Designing an antibody against spermidine N(1)-acetyltransferase

The target was spermidine N(1)-acetyltransferase from Piscirickettsia.

Target sequence: MAVHAKRVYFRAIEETDIDYLYLWSNDDEINEMLCGWHFPGSKGFIRDWVANQDKDQNNRRFIICNSDDNKPIGTISLVHIDWKNRNAYLGIMIGNKEYQGKGYGEESIKLITDYSFLELDLVRLDTDIIEYNYKSIGLFEKLGWIKEGCKNNFFYRKGKRWHRLSYGIEK

Starting antibody Fv, with its heavy chain (HC) and light chain (LC) each numbered sequentially: VH: QVQLVQSGAEVKKPGASVKVSCKASGYTSIVNYVNWVRQAPGQGLEWMGLINVYNGTPNYAQKLQGRVTMTTDTSTSTAYMELRSLRSDDTAVYYCARFSRLSADYYWGQGTLVTVSS VL: DIQMTQSPSSLSASVGDRVTITCKASQNIFRALGWYQQKPGKAPKRLIYSAQFLDSGVPSRFSGSGSGTEFTLTISNLQPEDFATYYCQQQWGYRFTFGQGTKLEIK

Predicted structure:
């Protein structure tokens, strides 16, 4: 099933995406801005990860594609979906640098939010952002996400510790 | 596009209550928070509180806690703000405002003038 | 509630001038601050979100800066249409308080 907006759509992650995922997961500029694990990933690890995407009902991960040329531009995910409490954690990464800073992240967050609230009947999404990722902070605040918390000095990067900022949006 | 239509102007005496309505029309895909903001003549904007129209949970400005009640009727897409024990310094234009996920911007109602005079 | 102290309360300037408006928060709000413009008889319009980012359609002569407790709105090359009242609004949590406003008058 594909989820569509004006310039982007989401699709399942396929084996043909392994090369993109490998490049993106090992790109230092991208990884500096993500909250996740900051270690190089092997192609074998990425391949295994892709092979297991259909086996987990509590995580829904997608490739973001440009609607005009079908080019993969990043990933967007609902993870730790709690079907009882009806919430999930949102992750997004625009990996294709040609498409960064051009509003594709904004469209993708709008699309996944509507999908979550209208199709999955979730009532709340959460995300966390490292404090120096000003673009991501600005994007979520622009889109009406509420800053709800701060975990002090949570991350260690570039010889310094950084805060972890928590954002939420309710249906 | 979302339109917010508020109830008409009201004239009240000190000690009375006022209930202002704010009806969303024209579309959906808006965030479930309705903010209420007032502006006294010649004064700045004062945030009064907000309500989550999906679950009815309000958050009131400390200054107004105990005098304000915000409610919602989802069947009519209408939010309400009631201010009790009115004083002359409650004379203001009262606005509702809602954030649209679609436009990533706030939509404001036209404002409701409430005049409190003896 | 987080108190927002805005200064100056009013100022006068000429077309082409550069003006600066400041806003102080009573506690750390990181970058959760918006700047709004309001013209007489109109609803406020958002200019800046997250302290520094221009909203769509806002001229580049507007700029915002600051974090923590101190924030600044700068308008360069002032134009006649910039004649308005400006408000900061903190956006931390579910309690969105405003500064007192700054009325910008053109000489």
């Amino acid at each position: 099933m594909a989820v569509h907006a004006k310039r982007v759509y989401f699709r399942a992650i396929e084996e043909t995406d392994i090369d993109y995922l490998y490049l993106w997961s090992n790109d230092d500029e991208i990884n500096e801005m993500l909250c996740g694990w900051h270690f190089p990933g092997s192609k074998g690890f990425i391949r295994d990860w892709v092979a297991n995407q259909d086996k987990d009902q509590n995580n829904r991960r997608f490739i973001i594609c440009n609607s005009d040329d079908n080019k993969p531009i990043g990933t967007i995910s609902l993870v730790h979906i709690d079907w009882k409490n009806r919430n999930a954690y949102l992750g997004i990464m625009i990996g294709n640098k040609e498409y960064q800073g051009k509003g594709y992240g904004e469209e993708s967050i709008k699309l996944i939010t509507d999908y979550s609230f209208l199709e999955l009947d979730l009532v709340r999404l959460d995300t966390d952002i490292i404090e120096y990722n000003y673009k991501s902070i600005g994007l979520f605040e622009k889109l009406g996400w509420i800053k709800e918390g701060c975990k002090n000095n949570f991350f260690y990067r570039k010889g310094k510790r950084w805060h972890r900022l928590s954002y939420g949006i309710e249906k | 596009q979302v339109q917010l239509v508020q109830s008409g102007a009201e004239v009240k005496k000190p000690g009375a209550s006022v209930k202002v309505s704010c009806k969303a029309s024209g579309y959906t895909s808006i965030v479930n928070y309705v903010n209420w903001v007032r502006q006294a003549p010649g004064q700045g904007l004062e945030w009064m509180g907000l309500i989550n129209v999906y679950n009815g949970t309000p958050n009131y400005a400390q200054k107004l806690q105990g005098r304000v009640t915000m409610t919602t009727d989802t069947s009519t897409s209408t939010a309400y703000m009631e201010l009790r024990s009115l004083r002359s310094d409650d004379t203001a234009v009262y606005y509702c405002a809602r954030f649209s996920r679609l436009s990533a911007d706030y939509y404001w109602g036209q404002g409701t003038l409430v005049t409190v005079s003896s | 509630d987080i108190q927002m102290t805005q200064s100056p309360s009013s100022l006068s300037a000429s077309v082409g001038d550069r003006v600066t408006i400041t806003c102080k928060a009573s506690q750390n709000i990181f970058r959760a601050l918006g700047w709004y413009q309001q013209k007489p008889g109109k609803a406020p319009k958002r200019l800046i979100y997250s302290a520094q980012f221009l909203d769509s359609g806002v001229p580049s002569r507007f700029s915002g800066s600051g974090s923590g407790t101190e924030f600044t709105l700068t308008i360069s090359n002032l134009q006649p249409e910039d004649f308005a009242t400006y408000y900061c609004q903190q956006q931390w949590g579910y309690r969105f308080t405003f500064g007192q406003g700054t009325k910008l008058e053109i000489k």

All structures and binding changes here were computed, reflecting a model's assessment of each variant's interface rather than any measurement.

Round 1 put glutamate in place of HC Phe99, and the modelled interface deteriorated sharply. The phenylalanine had rested against target Leu143 and Gly144, whereas the variant could not be placed reliably. A charge probably suited this nonpolar contact poorly. The starting sequence remained the working design.

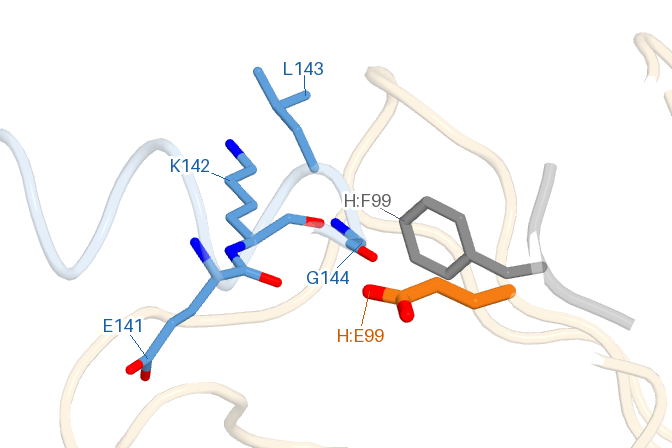
Glutamate in place of HC Phe99, overlaid on the earlier pose by target Leu143 and Gly144, with the old side chain gray, the new orange and the target blue. These views use one predicted model apiece and draw its polar contacts as dashes; a bond that most other predictions lack is treated as absent in the text.

Round 2 combined arginine in place of HC Asn55 with valine in place of LC Ser56. The pair was predicted to be strongly deleterious and was dropped. The original residues had only grazed target Glu170 and Lys142, respectively. Such light contacts did not explain why the variant lacked a dependable pose, and neither mutation could be blamed individually.

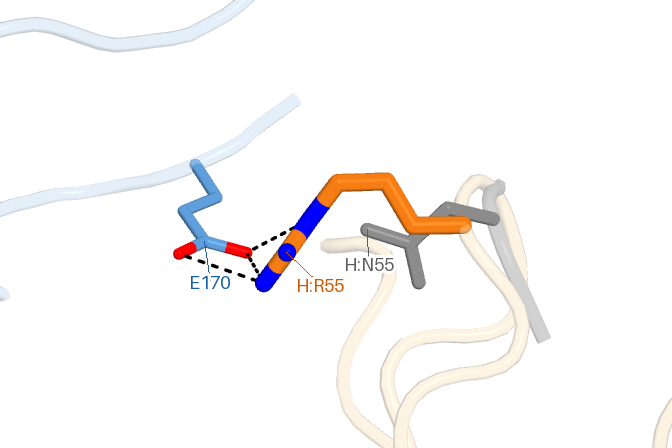
Arginine in place of HC Asn55, with target Glu170.

With arginine in place of LC Tyr94 in round 3, the modelled interaction got stronger. Tyrosine had packed against target Ile146 and Glu148 and hydrogen-bonded to the latter. Arginine kept the Ile146 contact and formed a salt bridge with Glu148, which apparently outweighed the nearby positive charge of target Arg124. It joined the working design.

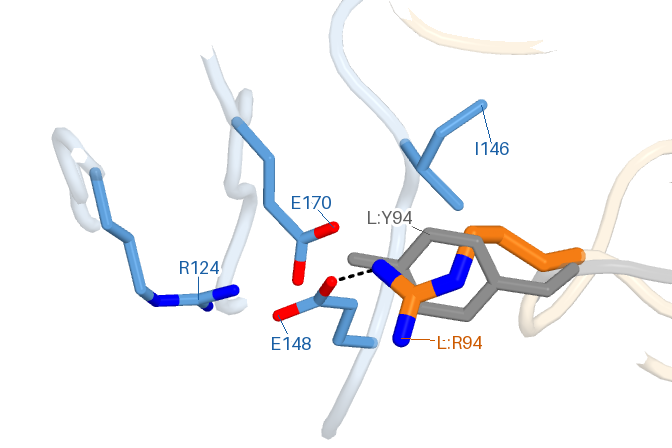
Arginine in place of LC Tyr94, with target Arg124, Ile146 and Glu148.

Round 4 tried serine in place of LC Ala32, and the modelled interface improved. Alanine had scarcely reached target Glu141, but serine hydrogen-bonded to both Glu141 and Lys147. A hydroxyl can donate and accept hydrogen bonds, which plausibly suited this acid and base. Some packing elsewhere was lost, but the serine was kept.

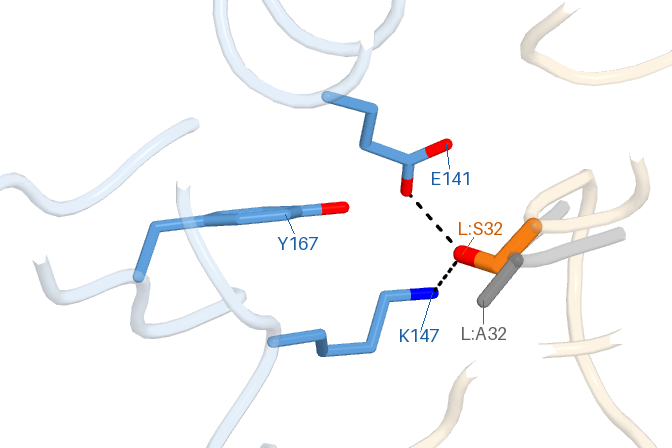
Serine in place of LC Ala32, with target Glu141 and Lys147.

In round 5, leucine in place of HC Tyr33 and glutamine in place of HC Arg101 were together predicted to be neutral. Tyrosine's hydrogen bond and packing with target Glu170 disappeared, as did arginine's packing on target Phe117 and Ile169, and the replacements made only glancing contacts. HC Ile30 and Val31 picked up Phe117 and Ile169, perhaps compensating. Neither mutation was retained.

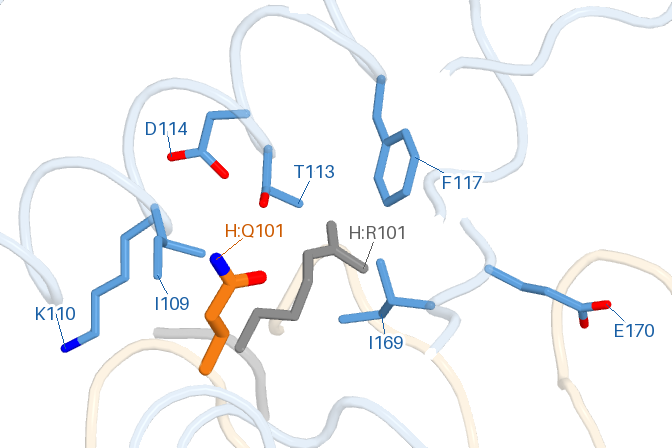
Glutamine in place of HC Arg101, with target Lys110, Thr113, Phe117 and Ile169.

Asparagine in place of HC Tyr54, in round 6, left the modelled interaction about as strong as before. The ring had brushed target Arg86 and Val123, while the amide hydrogen-bonded to the backbone of target Lys171. The new bond brought no evident advantage, and tyrosine stayed.

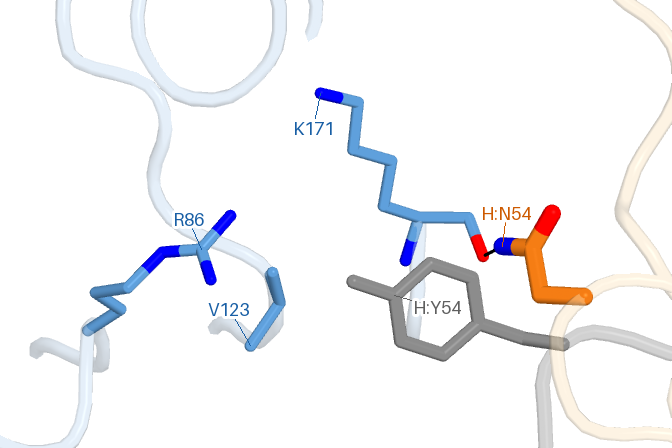
Asparagine in place of HC Tyr54, with target Arg86, Val123 and Lys171.

Round 7 introduced phenylalanine in place of LC Tyr49 and tyrosine in place of LC Trp92, with little change in the modelled interface. Position 49 still lay against target Gly138 and Lys142, and position 92 against target Lys147. The new rings seemed to do the same jobs, amid mixed gains and losses elsewhere. The working design stood.

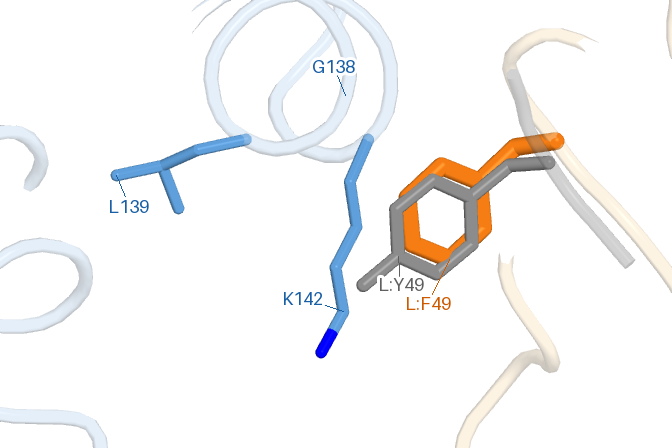
Phenylalanine in place of LC Tyr49, with target Gly138 and Lys142.

Round 8, asparagine in place of LC Gly93, was predicted to be beneficial. Both residues made the same backbone-to-backbone hydrogen bond with target Lys147, so local contacts did not explain the gain. Asparagine may have steadied the loop, being less flexible than glycine, and HC Tyr54 also gained a hydrogen bond to target Arg86. The mutation was carried forward.

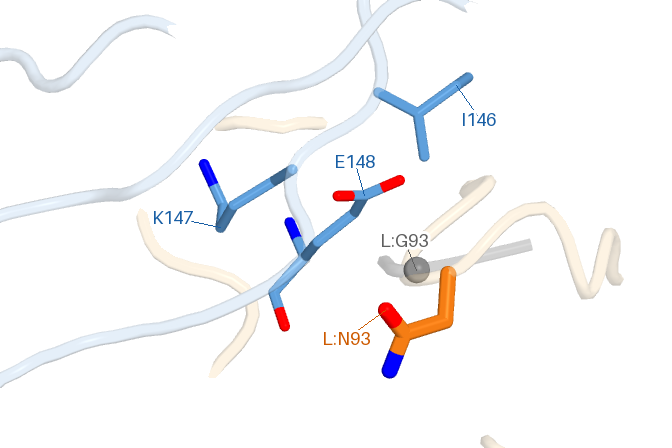
Asparagine in place of LC Gly93, with target Ile146, Lys147 and Glu148.

Round 9 placed arginine in place of both HC Phe99 and LC Phe30, and the modelled interaction became much weaker. The HC ring had covered target Leu143 and Gly144, and the LC ring target Lys147, Cys150, His163 and Leu165. No reliable pose emerged. As in round 1, a charge had replaced nonpolar packing, though either mutation could have been responsible here. Both were discarded.

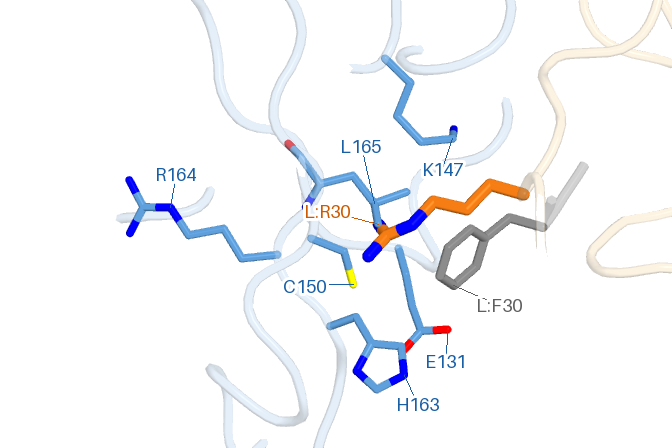
Arginine in place of LC Phe30, overlaid on the earlier pose by target Lys147, Cys150, His163 and Leu165.

Round 10 tested tyrosine in place of LC Arg31. The modelled interface deteriorated greatly, and the mutation was set aside. Either side chain packed on target Tyr134, so the cause may have lain elsewhere: LC Phe30 lost target Cys150, LC Ser32 its hydrogen bond to target Lys147, and LC Arg46 its bond to the backbone of target Lys142.

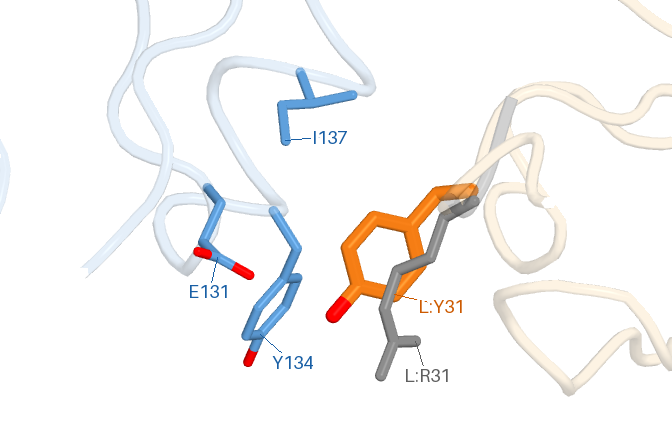
Tyrosine in place of LC Arg31, with target Tyr134 and Ile137.

Round 11 paired tyrosine in place of LC Arg31 with aspartate in place of LC Trp92, and the modelled interface improved. Aspartate formed a salt bridge with target Lys147, where tryptophan had only packed. Tyrosine now reached target Ile137 as well as Tyr134, while LC Phe30 gained target Glu131 and LC Gln52 gained Tyr134. Comparison with round 10 suggested that aspartate made the tyrosine workable, although aspartate was never tested alone. Both entered the working design.

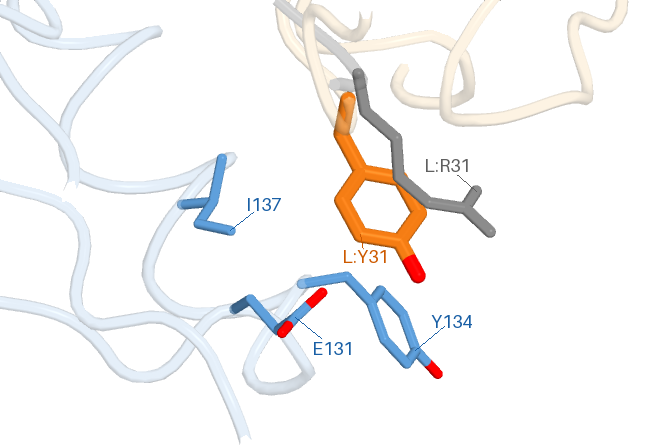
Tyrosine in place of LC Arg31, with target Glu131, Tyr134 and Ile137.

Phenylalanine in place of HC Arg101 was predicted to be neutral in round 12. Arginine's salt bridge with target Asp114 and packing on Phe117 and Ile169 gave way to ring contacts with target Lys110, Thr113 and Leu143. This helical region appeared to accept either arrangement, and arginine was retained.

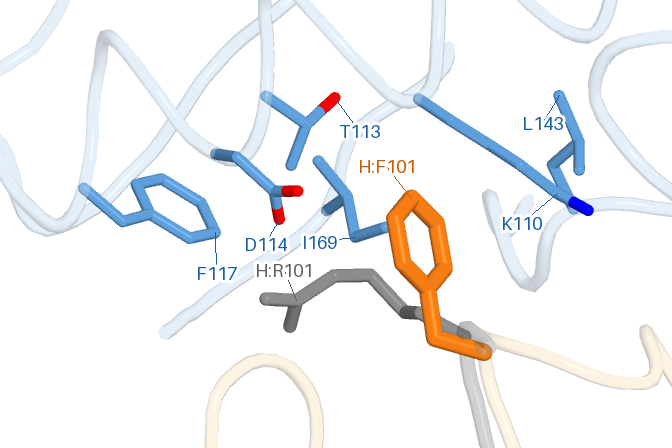
Phenylalanine in place of HC Arg101, with target Lys110, Thr113, Asp114, Phe117 and Leu143.

In round 13, tryptophan in place of LC Asn93 made the modelled interaction weaker. The backbone bond to target Lys147 survived, and the ring added packing on target Glu148 and Gly149. However, HC Arg101 lost its salt bridge and LC Gln91 lost target Ile146, suggesting that the bulk had shifted the fit. Asparagine stayed.

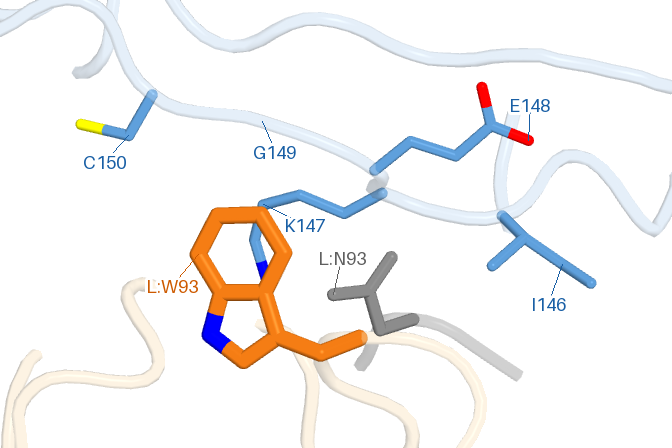
Tryptophan in place of LC Asn93, with target Lys147, Glu148 and Gly149.

Round 14 restored arginine in place of LC Tyr31 and tyrosine in place of LC Arg94, a combination predicted to be highly deleterious. Position 31 lost target Ile137, and position 94 traded its salt bridge with target Glu148 for a hydrogen bond and packing. LC Phe30, Gln52 and Gln91 also lost contacts. The two effects could not be separated, and neither reversion was kept.

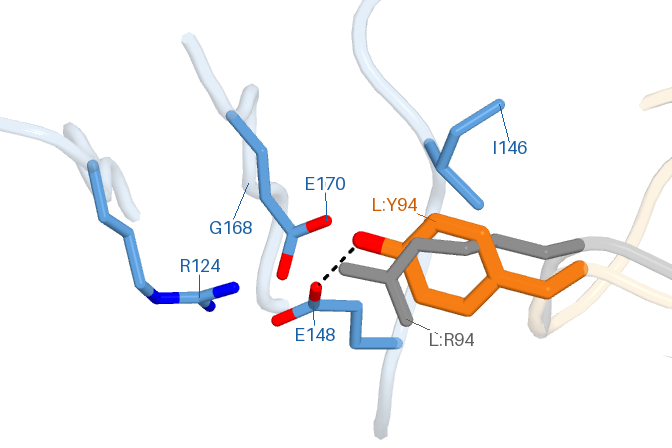
Tyrosine in place of LC Arg94, with target Arg124, Ile146 and Glu148.

With isoleucine in place of HC Leu102 in round 15, the modelled interface was essentially unchanged. Both residues hydrogen-bonded to target Lys110 through their own backbone, which probably made the side chain's branching unimportant. Leucine remained.

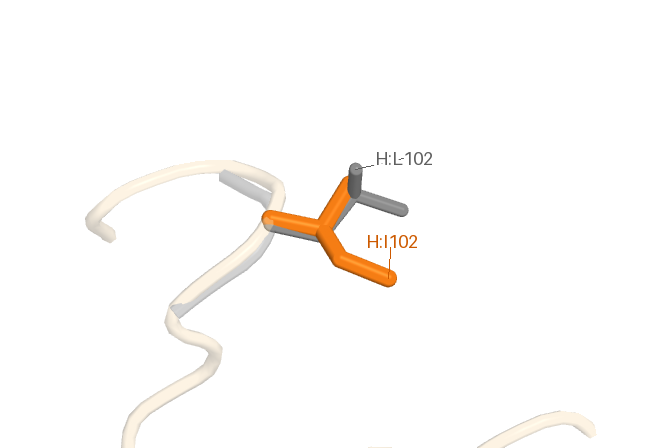
Isoleucine in place of HC Leu102, with no target residue close enough to be drawn.

Round 16 used asparagine in place of HC Ala104 and was predicted to be neutral. Alanine had only skimmed target Lys142 and Leu143. Asparagine packed on Lys142 and hydrogen-bonded to target Glu106 and Lys110, but LC Gln91 lost target Ile146, possibly cancelling the gain. The mutation was not adopted.

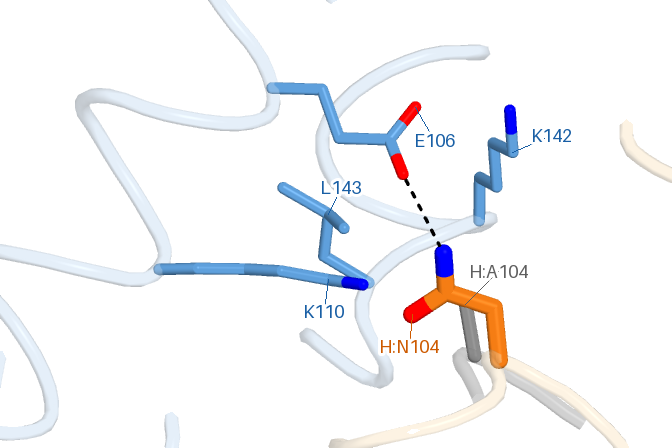
Asparagine in place of HC Ala104, with target Glu106, Lys110, Lys142 and Leu143.

The best design was the one from round 11, carrying LC Tyr31, Ser32, Asp92, Asn93 and Arg94 with an unchanged HC. Its modelled interface was far better than the starting one and was predicted with confidence.

Final sequence: VH: QVQLVQSGAEVKKPGASVKVSCKASGYTSIVNYVNWVRQAPGQGLEWMGLINVYNGTPNYAQKLQGRVTMTTDTSTSTAYMELRSLRSDDTAVYYCARFSRLSADYYWGQGTLVTVSS VL: DIQMTQSPSSLSASVGDRVTITCKASQNIFYSLGWYQQKPGKAPKRLIYSAQFLDSGVPSRFSGSGSGTEFTLTISNLQPEDFATYYCQQQDNRRFTFGQGTKLEIK

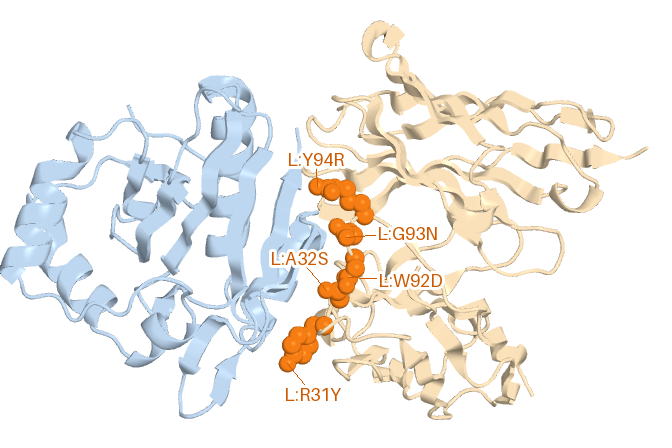
The whole final complex, with the target pale blue, the binder pale orange and the side chains that differ from the start as orange spheres.

The predictions favored complementary polar groups around target Glu141, Lys147 and Glu148: a small hydroxyl at LC 32, a positive side chain at LC 94, and asparagine over glycine or bulky tryptophan at LC 93. They favored an acid at LC 92 together with tyrosine at LC 31, which lay against target Tyr134 and Ile137. They also supported keeping phenylalanine at HC 99, over target Leu143 and Gly144, and less certainly at LC 30, over target Cys150, His163 and Leu165. HC 54, 101, 102 and 104 tolerated the alternatives tried without gaining from them. The changes to avoid, by these predictions, were a charge at HC 99, tyrosine at LC 31 while tryptophan remained at LC 92, and the paired HC Arg55 and LC Val56.